Client: The target is acyl carrier protein from the Terrabacteria group: MLERLQAVIADKLSVEVSEVTPEATFREDLGADSLDLFEVVMGIEEEFGISIENEDLEKIQTVGDALAYITDKQ

The starting nanobody is: DVQLVESGGGLVQPGGSLRLSCAASGFTFDQSVSGWFRQAPGKEREFIGAIDSDGTIRYYEVSEKGRFTISRDNSKNTLYLQMNSLRPEDTAVYYCAAKARTPGGGERTYWGQGTLVTVSS

Here is the predicted structure of the unmutated complex.
């Protein structure tokens, strides 16, 4: 699960997969702006077959937060 | 060259409506994620919302829900922002942005120059 998540994030943000650590923040460490984050969210929904609510996006700041969210929704 | 050009800004009275356009060129617009931002004087740029390649729209500011509508016409390579019930606090420079994949293998966010919307009586 983590490996698949890391691959989606690296592709959508155009970063090395090695930079996508569980502790990495999307905005500060991976350099994502709001449009990048929208595309990451859509990529995660497609890859894992889940739906991410808009109000939950504020709670997802790191790669680890995203992994926890996916795990909870599956 | 990737270009995004906003238009449709201007002076409008409170309670009025305005539709902004963002003409896109130089990339595969219908395969891209695009969206709208705004920046009021002295404030940081705010994300309004975005539309993906299949037409799914997300809004990040709840207060703009129902007043602002994002749409896209892929045949014209144009993104729209319909703004209704405008208030003086909506005064800002409005920017469109899009992600486009480069031949080098990465995606980049490209920005328009902005169009000014002034809501004042």
């Amino acid at each position: 699960m983590l490996e698949r998540l890391q691959a989606v994030i690296a592709d959508k943000l155009s970063v090395e997969v090695s930079e996508v650590t569980p502790e990495a923040t999307f905005r500060e460490d991976l350099g994502a702006d709001s449009l990048d984050l929208f595309e990451v969210v859509m990529g995660i929904e497609e890859e894992f077959g889940i739906s991410i609510e808009n109000e939950d996006l504020e709670k997802i700041q790191t790669v680890g937060d995203a992994l926890a969210y996916i795990t909870d929704k599956q | 060259d990737v270009q995004l050009v906003e238009s449709g800004g201007g002076l409008v009275q409170p309670g009025g409506s305005l539709r902004l356009s963002c003409a896109a060129s130089g990339f595969t617009f219908d395969q891209s994620v695009s969206g709208w931002f705004r920046q009021a004087p002295g404030k940081e740029r705010e994300f309004i919302g975005a539309i993906d390649s299949d037409g799914t729209i997300r809004y990040y500011e709840v207060s703009e829900k129902g007043r602002f509508t994002i749409s896209r016409d892929n045949s014209k390579n144009t993104l729209y922002l319909q703004m209704n019930s405008l208030r003086p606090e909506d005064t800002a420079v409005y920017y469109c942005a899009a992600k486009a994949r480069t031949p080098g293998g990465g995606e980049r966010t490209y920005w328009g120059q902005g169009t000014l919307v002034t809501v004042s009586s």

Consultant: All structures and binding effects discussed here are computed, not measured.

Client: Numbering sequentially along each chain, does the nanobody mutant T56L+R58G bind less or more avidly than the start?

Consultant: About equally avidly, by prediction. Neither the start nor this CDR2 mutant can be placed reliably on the target. The start remains the working design.

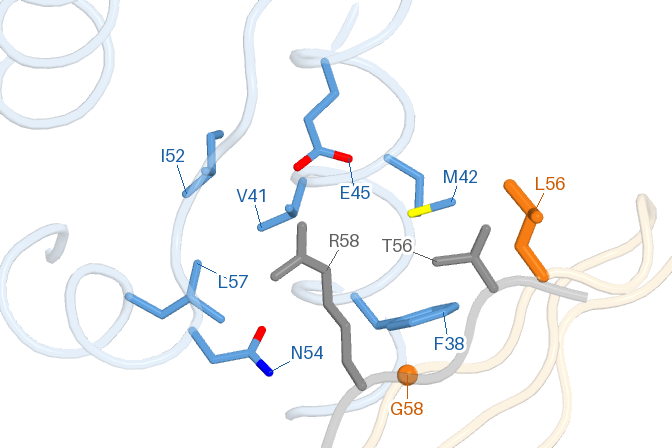
T56L+R58G near target F38, M42, E45 and N54, with old side chains gray, new ones orange and target residues blue. The close-ups each come from a single predicted structure, whose polar contacts are dashed; only those that persist from model to model count as bonds in the text.

Client: What does R58Y+Y59W do to binding?

Consultant: It is predicted to impair it. With these aromatics in CDR2, the binding mode is still uncertain, so contacts offer no explanation. Neither mutation is kept.

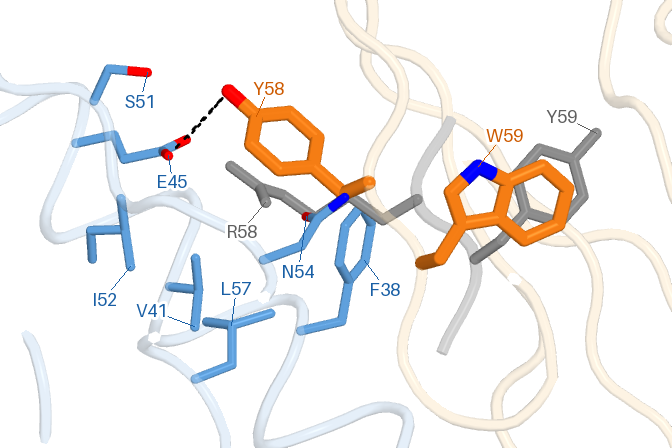
R58Y+Y59W with target F38, E45, N54 and L57.

Client: Might V33T+G35R+R101Y be expected to bind more poorly?

Consultant: Yes, poorer binding is expected. These CDR1 and CDR3 mutations yield no dependable complex to interpret, and the start stays.

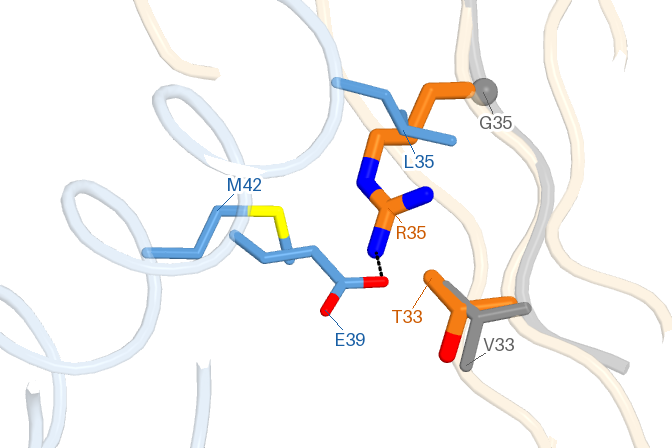
V33T+G35R with target L35, E39 and M42, the old binder overlaid on the new pose.

Client: Does D52H+R58L+A98I bind less or more avidly?

Consultant: Less avidly, the predictions say. Altered in CDR2 and CDR3, the nanobody again finds no convincing placement, so the cause is unclear and the mutant is dropped.

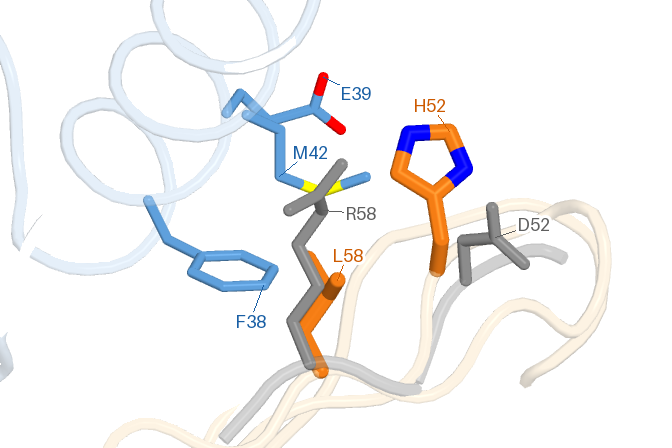
D52H+R58L with target F38, E39 and M42, the old binder overlaid on the new pose.

Client: Explain what I57E+E107N does to binding.

Consultant: It greatly enhances predicted binding, and a well-defined complex appears. In CDR3, N107 hydrogen-bonds to target E39 and the backbone of target K12, while its own backbone bonds to target S14. In CDR2, E57 rests against target M42. A neutral amide plausibly suits the acidic E39 better than a glutamate, though the two mutations are not tested apart. This becomes the working design.

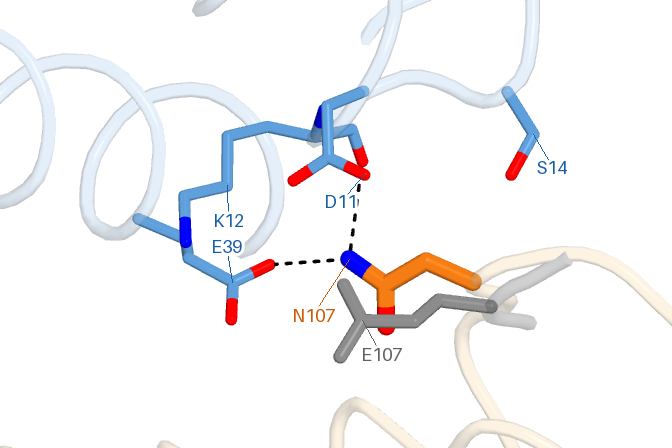
E107N with target D11, K12, S14 and E39.

Client: Might S34A+T109K bind more poorly than that?

Consultant: No; it is predicted to bind better, and both mutations are kept. In CDR3, T109 hydrogen-bonds to target D33 and D36, whereas K109 forms salt bridges with both and lies against target L35. That charge match probably helps. CDR1 position 34 only grazes L35 either way.

Elsewhere, binder K99 gains a salt bridge to target E39 and a hydrogen bond to the target K12 backbone, and binder D52 meets target M42. Binder V33 and F37 lose contact with target L35 and S34, respectively.

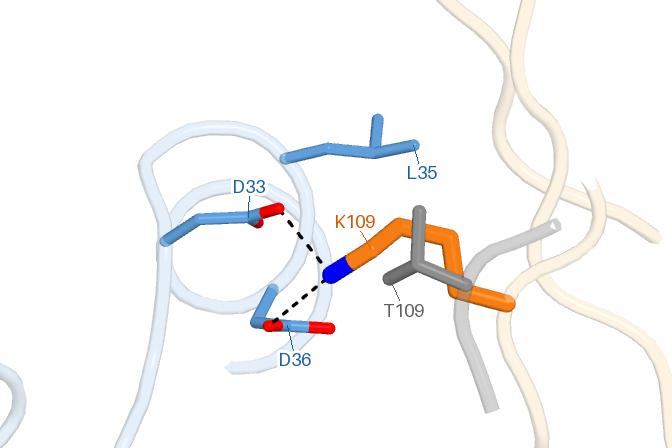
T109K with target D33, L35 and D36.

Client: Is E57T+K109T a less or more avid binder than the working design?

Consultant: Less avid, as modelled, so it is set aside. T57 trades target M42 for F38 and removes a negative charge near target E45. But T109 offers only hydrogen bonds in place of the salt bridges, and binder K99 loses its new links. The lost charge pairing may outweigh any relief near E45.

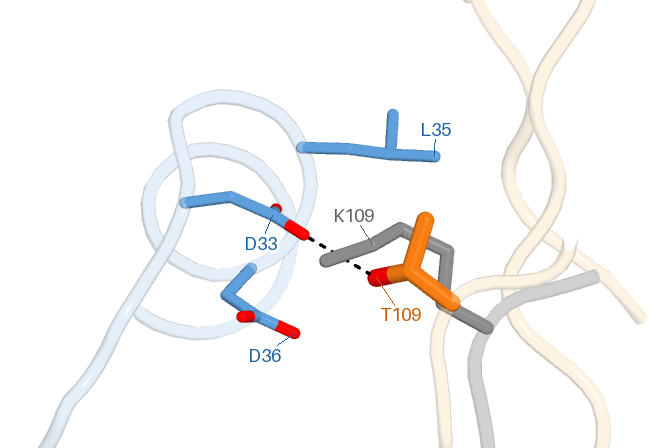
K109T with target D33, L35 and D36.

Client: How does I51M+E57M affect binding?

Consultant: It severely impairs predicted binding and is discarded. In CDR2, position 51 only brushes target F38 before and after, while M57 loses the glutamate's contact with target M42 and finds no stable replacement. These modest changes do not fully explain so large a drop.

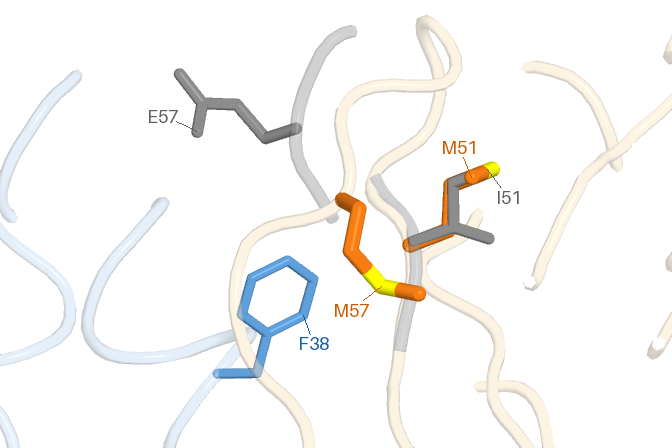
I51M+E57M with target F38, the old binder overlaid on the new pose.

Client: Should I expect poorer binding from D30G+D52S+G106P?

Consultant: No; better binding is expected, and all three carry forward. S52 keeps the aspartate's contact with target F38 but gives up M42. Position 30 in CDR1 makes no lasting contact, and 106 in CDR3 skims target S14 either way. The backbone of binder R58 gains a hydrogen bond to target N54. Shedding two negative charges may suit this acidic target, and proline may stiffen the loop, but no single mutation can be credited.

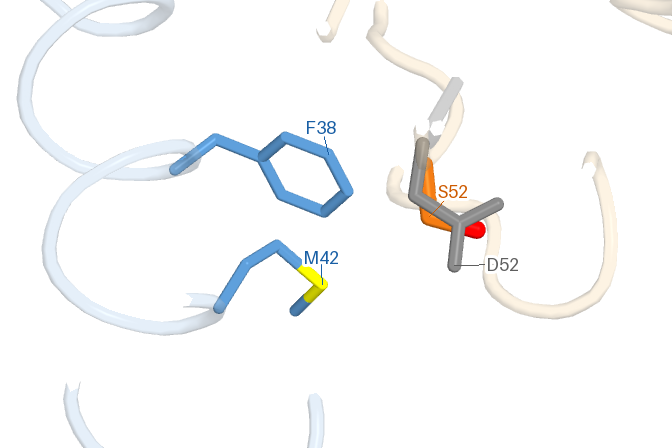
D52S with target F38 and M42.

Client: Does S52D+Y59I+R101G bind less or more avidly?

Consultant: Far less avidly, by prediction. In CDR2, Y59 lies against target F38, N54 and L57, and the smaller isoleucine misses L57. In CDR3, G101 forfeits the arginine's salt bridge to target D11. D52 regains target M42, but binder F47 and K109 slip off target L35, and the backbone bond to N54 goes. The working design stands.

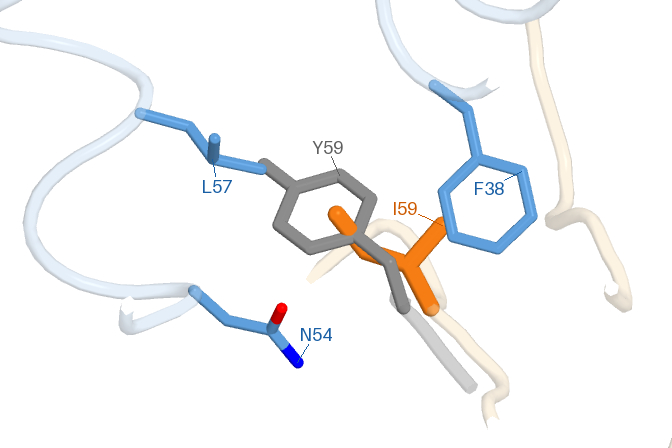
Y59I with target F38, N54 and L57.

Client: Explain what Q31R+R58T does to binding.

Consultant: It leaves predicted binding about unchanged and is not adopted. Neither residue at CDR1 position 31 engages the target steadily. Position 58 bonds to target N54 through its backbone, which threonine supplies just as arginine does.

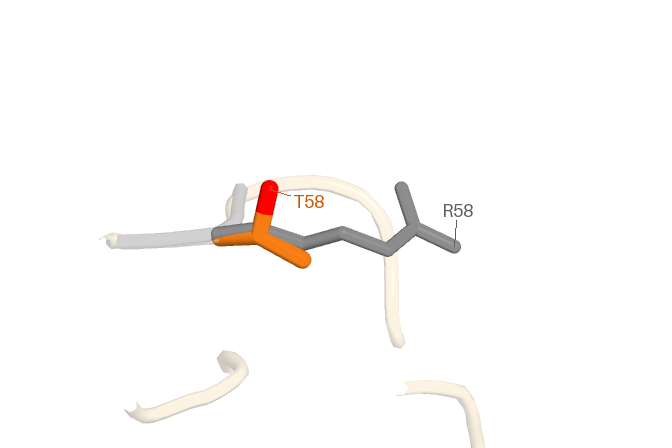
R58T, with no target residue near enough to draw.

Client: Might Y59F+R101F bind more poorly?

Consultant: Yes, poorer binding is expected, so neither is kept. F59 preserves the contacts with target F38, N54 and L57. F101 touches target D11 but cannot replace the arginine's salt bridge. That loss is the likelier cause, although the missing tyrosine hydroxyl could also matter.

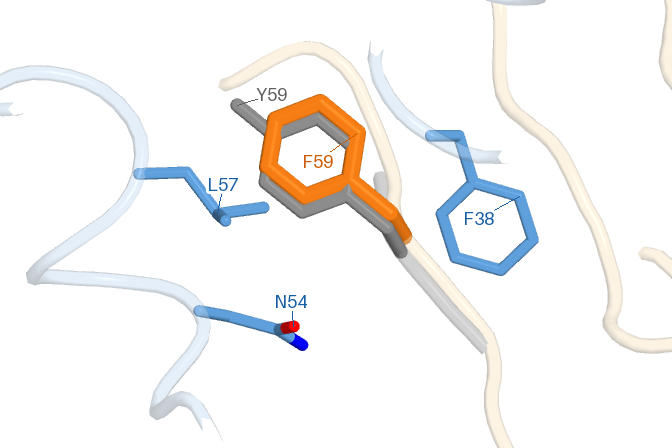
Y59F with target F38, N54 and L57.

Client: Would V33H+E57R+K109L bind less or more avidly?

Consultant: Much less avidly, as computed, and it is dropped. In CDR1, H33 adds target M42 to the valine's contacts with F38 and E39, while R57 forms a salt bridge with target E45. However, L109 retains only target L35, losing the bridges to D33 and D36. Binder R58 and K99 also lose their hydrogen bonds to target N54 and K12. The new contacts apparently cannot compensate.

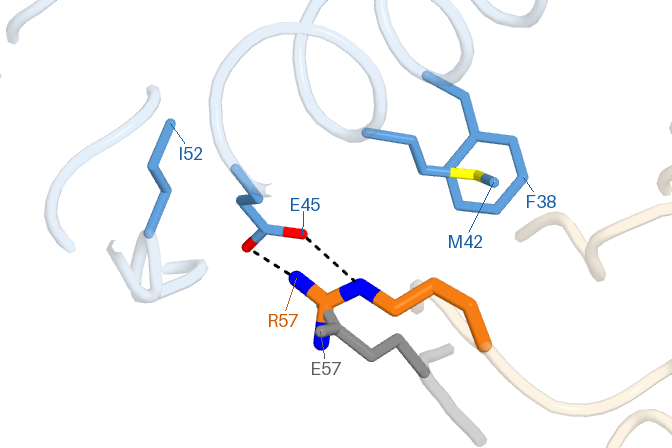
E57R with target F38, M42, E45 and I52.

Client: What does E57I+K109T do to binding?

Consultant: It sharply impairs modelled binding. I57 loses hold of target M42, and T109 hydrogen-bonds to target D33 where lysine pairs with both D33 and D36. The bonds to target N54 and from binder K99 to the target K12 backbone disappear again. The working design keeps E57 and K109.

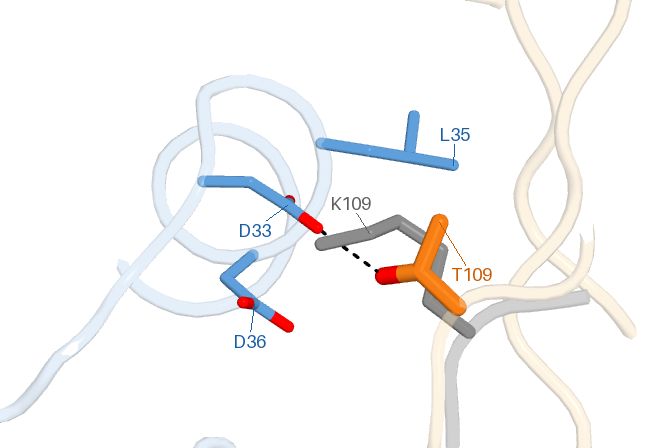
K109T with target D33, L35 and D36.

Client: Might S53A+R58T+G105I be expected to bind more poorly?

Consultant: No; the prediction is better binding, and this becomes the working design. The contacts do not show why. Positions 53 in CDR2 and 105 in CDR3 have no persistent target partner before or after, and T58 retains the backbone bond to target N54.

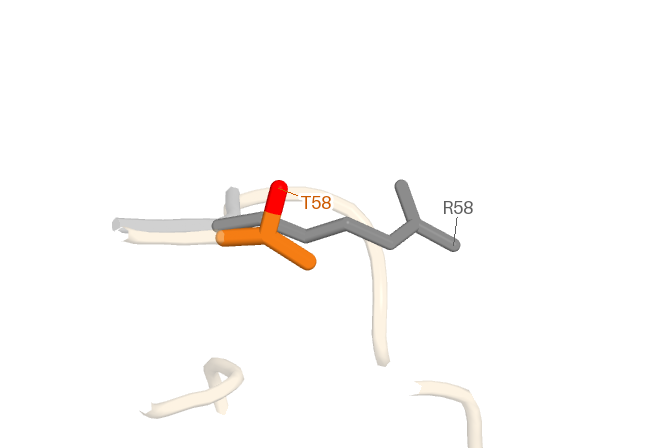
R58T, with no target residue within drawing range.

Client: Does E57I+N107E+K109T bind less or more avidly?

Consultant: Far less avidly, by prediction, so these reversions are rejected. E107 loses the asparagine's hydrogen bonds to target K12, S14 and E39, and puts a negative charge beside E39. T109 gives up the salt bridges, and binder R101 loses its own to target D11. I57 contacts target F38 and M42, seemingly too little to offset this.

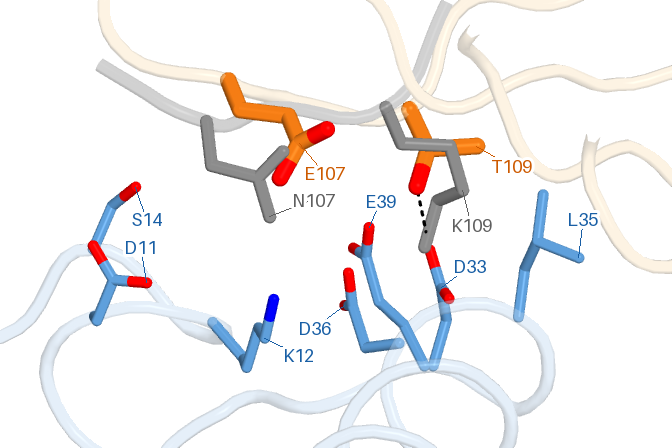
N107E+K109T with target K12, S14, D33, D36 and E39.

Client: Explain the effect of T58N+N107Q+K109Y on binding.

Consultant: It is predicted to impair binding heavily, and the nanobody no longer has a reliable placement. Glutamine may be too long for the hydrogen bonds of N107, and tyrosine lacks the charge of K109, but there are no trustworthy new contacts to confirm either idea. None is kept.

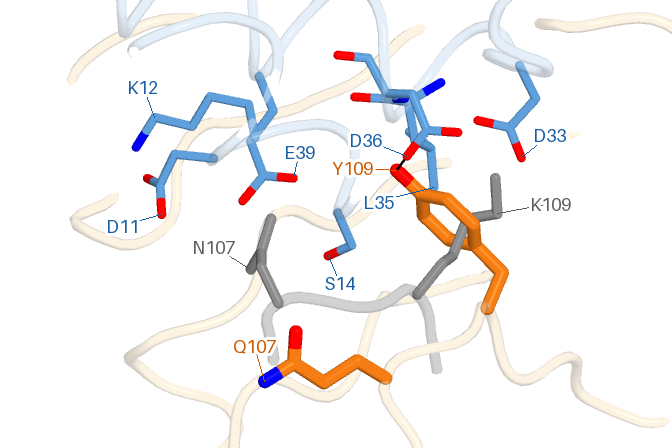
N107Q+K109Y with target K12, S14, D33, D36 and E39.

Client: Might A34Y+S52V bind more poorly?

Consultant: Yes, much poorer binding is expected. Y34, like alanine, hardly reaches target L35, while V52 presses more closely than serine on target F38 and M42. Binder T58 loses its bond to target N54, and binder K109 leaves L35. The added bulk may shift the loops, and the working design stays.

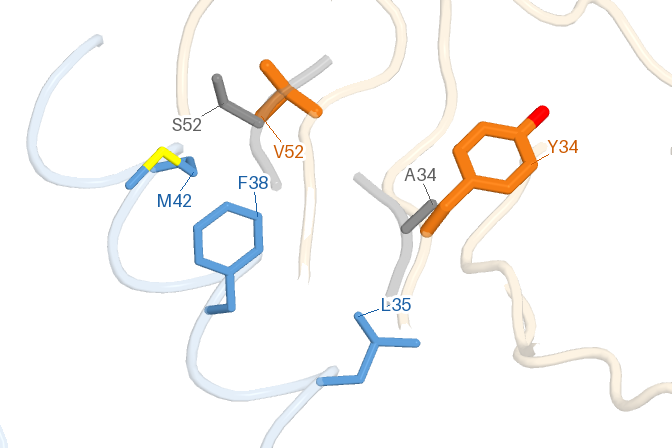
A34Y+S52V with target L35, F38 and M42.

Client: Which design comes out best overall?

Consultant: The one carrying D30G+S34A+D52S+S53A+I57E+R58T+G105I+G106P+E107N+T109K. It has a confidently modelled interface and is predicted to bind far better than the start. Its sequence is: DVQLVESGGGLVQPGGSLRLSCAASGFTFGQSVAGWFRQAPGKEREFIGAISADGTETYYEVSEKGRFTISRDNSKNTLYLQMNSLRPEDTAVYYCAAKARTPGIPNRKYWGQGTLVTVSS

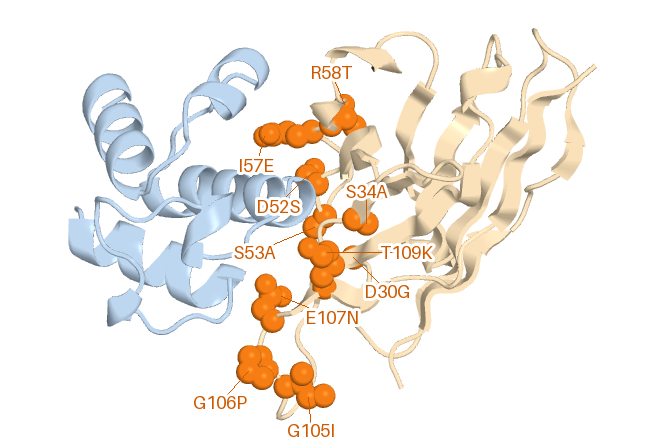
The whole final complex, with the target pale blue, the binder pale orange and side chains that differ from the start as orange spheres.

Client: What does this target want from a binder?

Consultant: The predictions favor a CDR3 that meets the target's acidic residues with positive charges and hydrogen bonds. Binder K109 pairs with target D33 and D36, binder K99 with target D36 and E39, and binder R101 with target D11. A short, neutral amide at binder position 107 links target K12, S14 and E39.

They also favor nonpolar and aromatic cover for the target's helical surface. Framework F37 and F47 meet target L35, binder V33 and A50 meet target F38, and the ring of binder Y59 spans target F38, N54 and L57. Binder position 58 acts through its backbone and accepts arginine or threonine. Binder E57 sits on target M42 and is retained despite nearby E45, though its replacements always come with other mutations.

The changes to avoid appear to be neutralizing binder 101 or 109, making 107 acidic or longer, removing the ring at 59, and enlarging 34 and 52 together. Each is inferred from combined mutations, and the most repeated pattern is weaker predicted binding whenever K109 is replaced.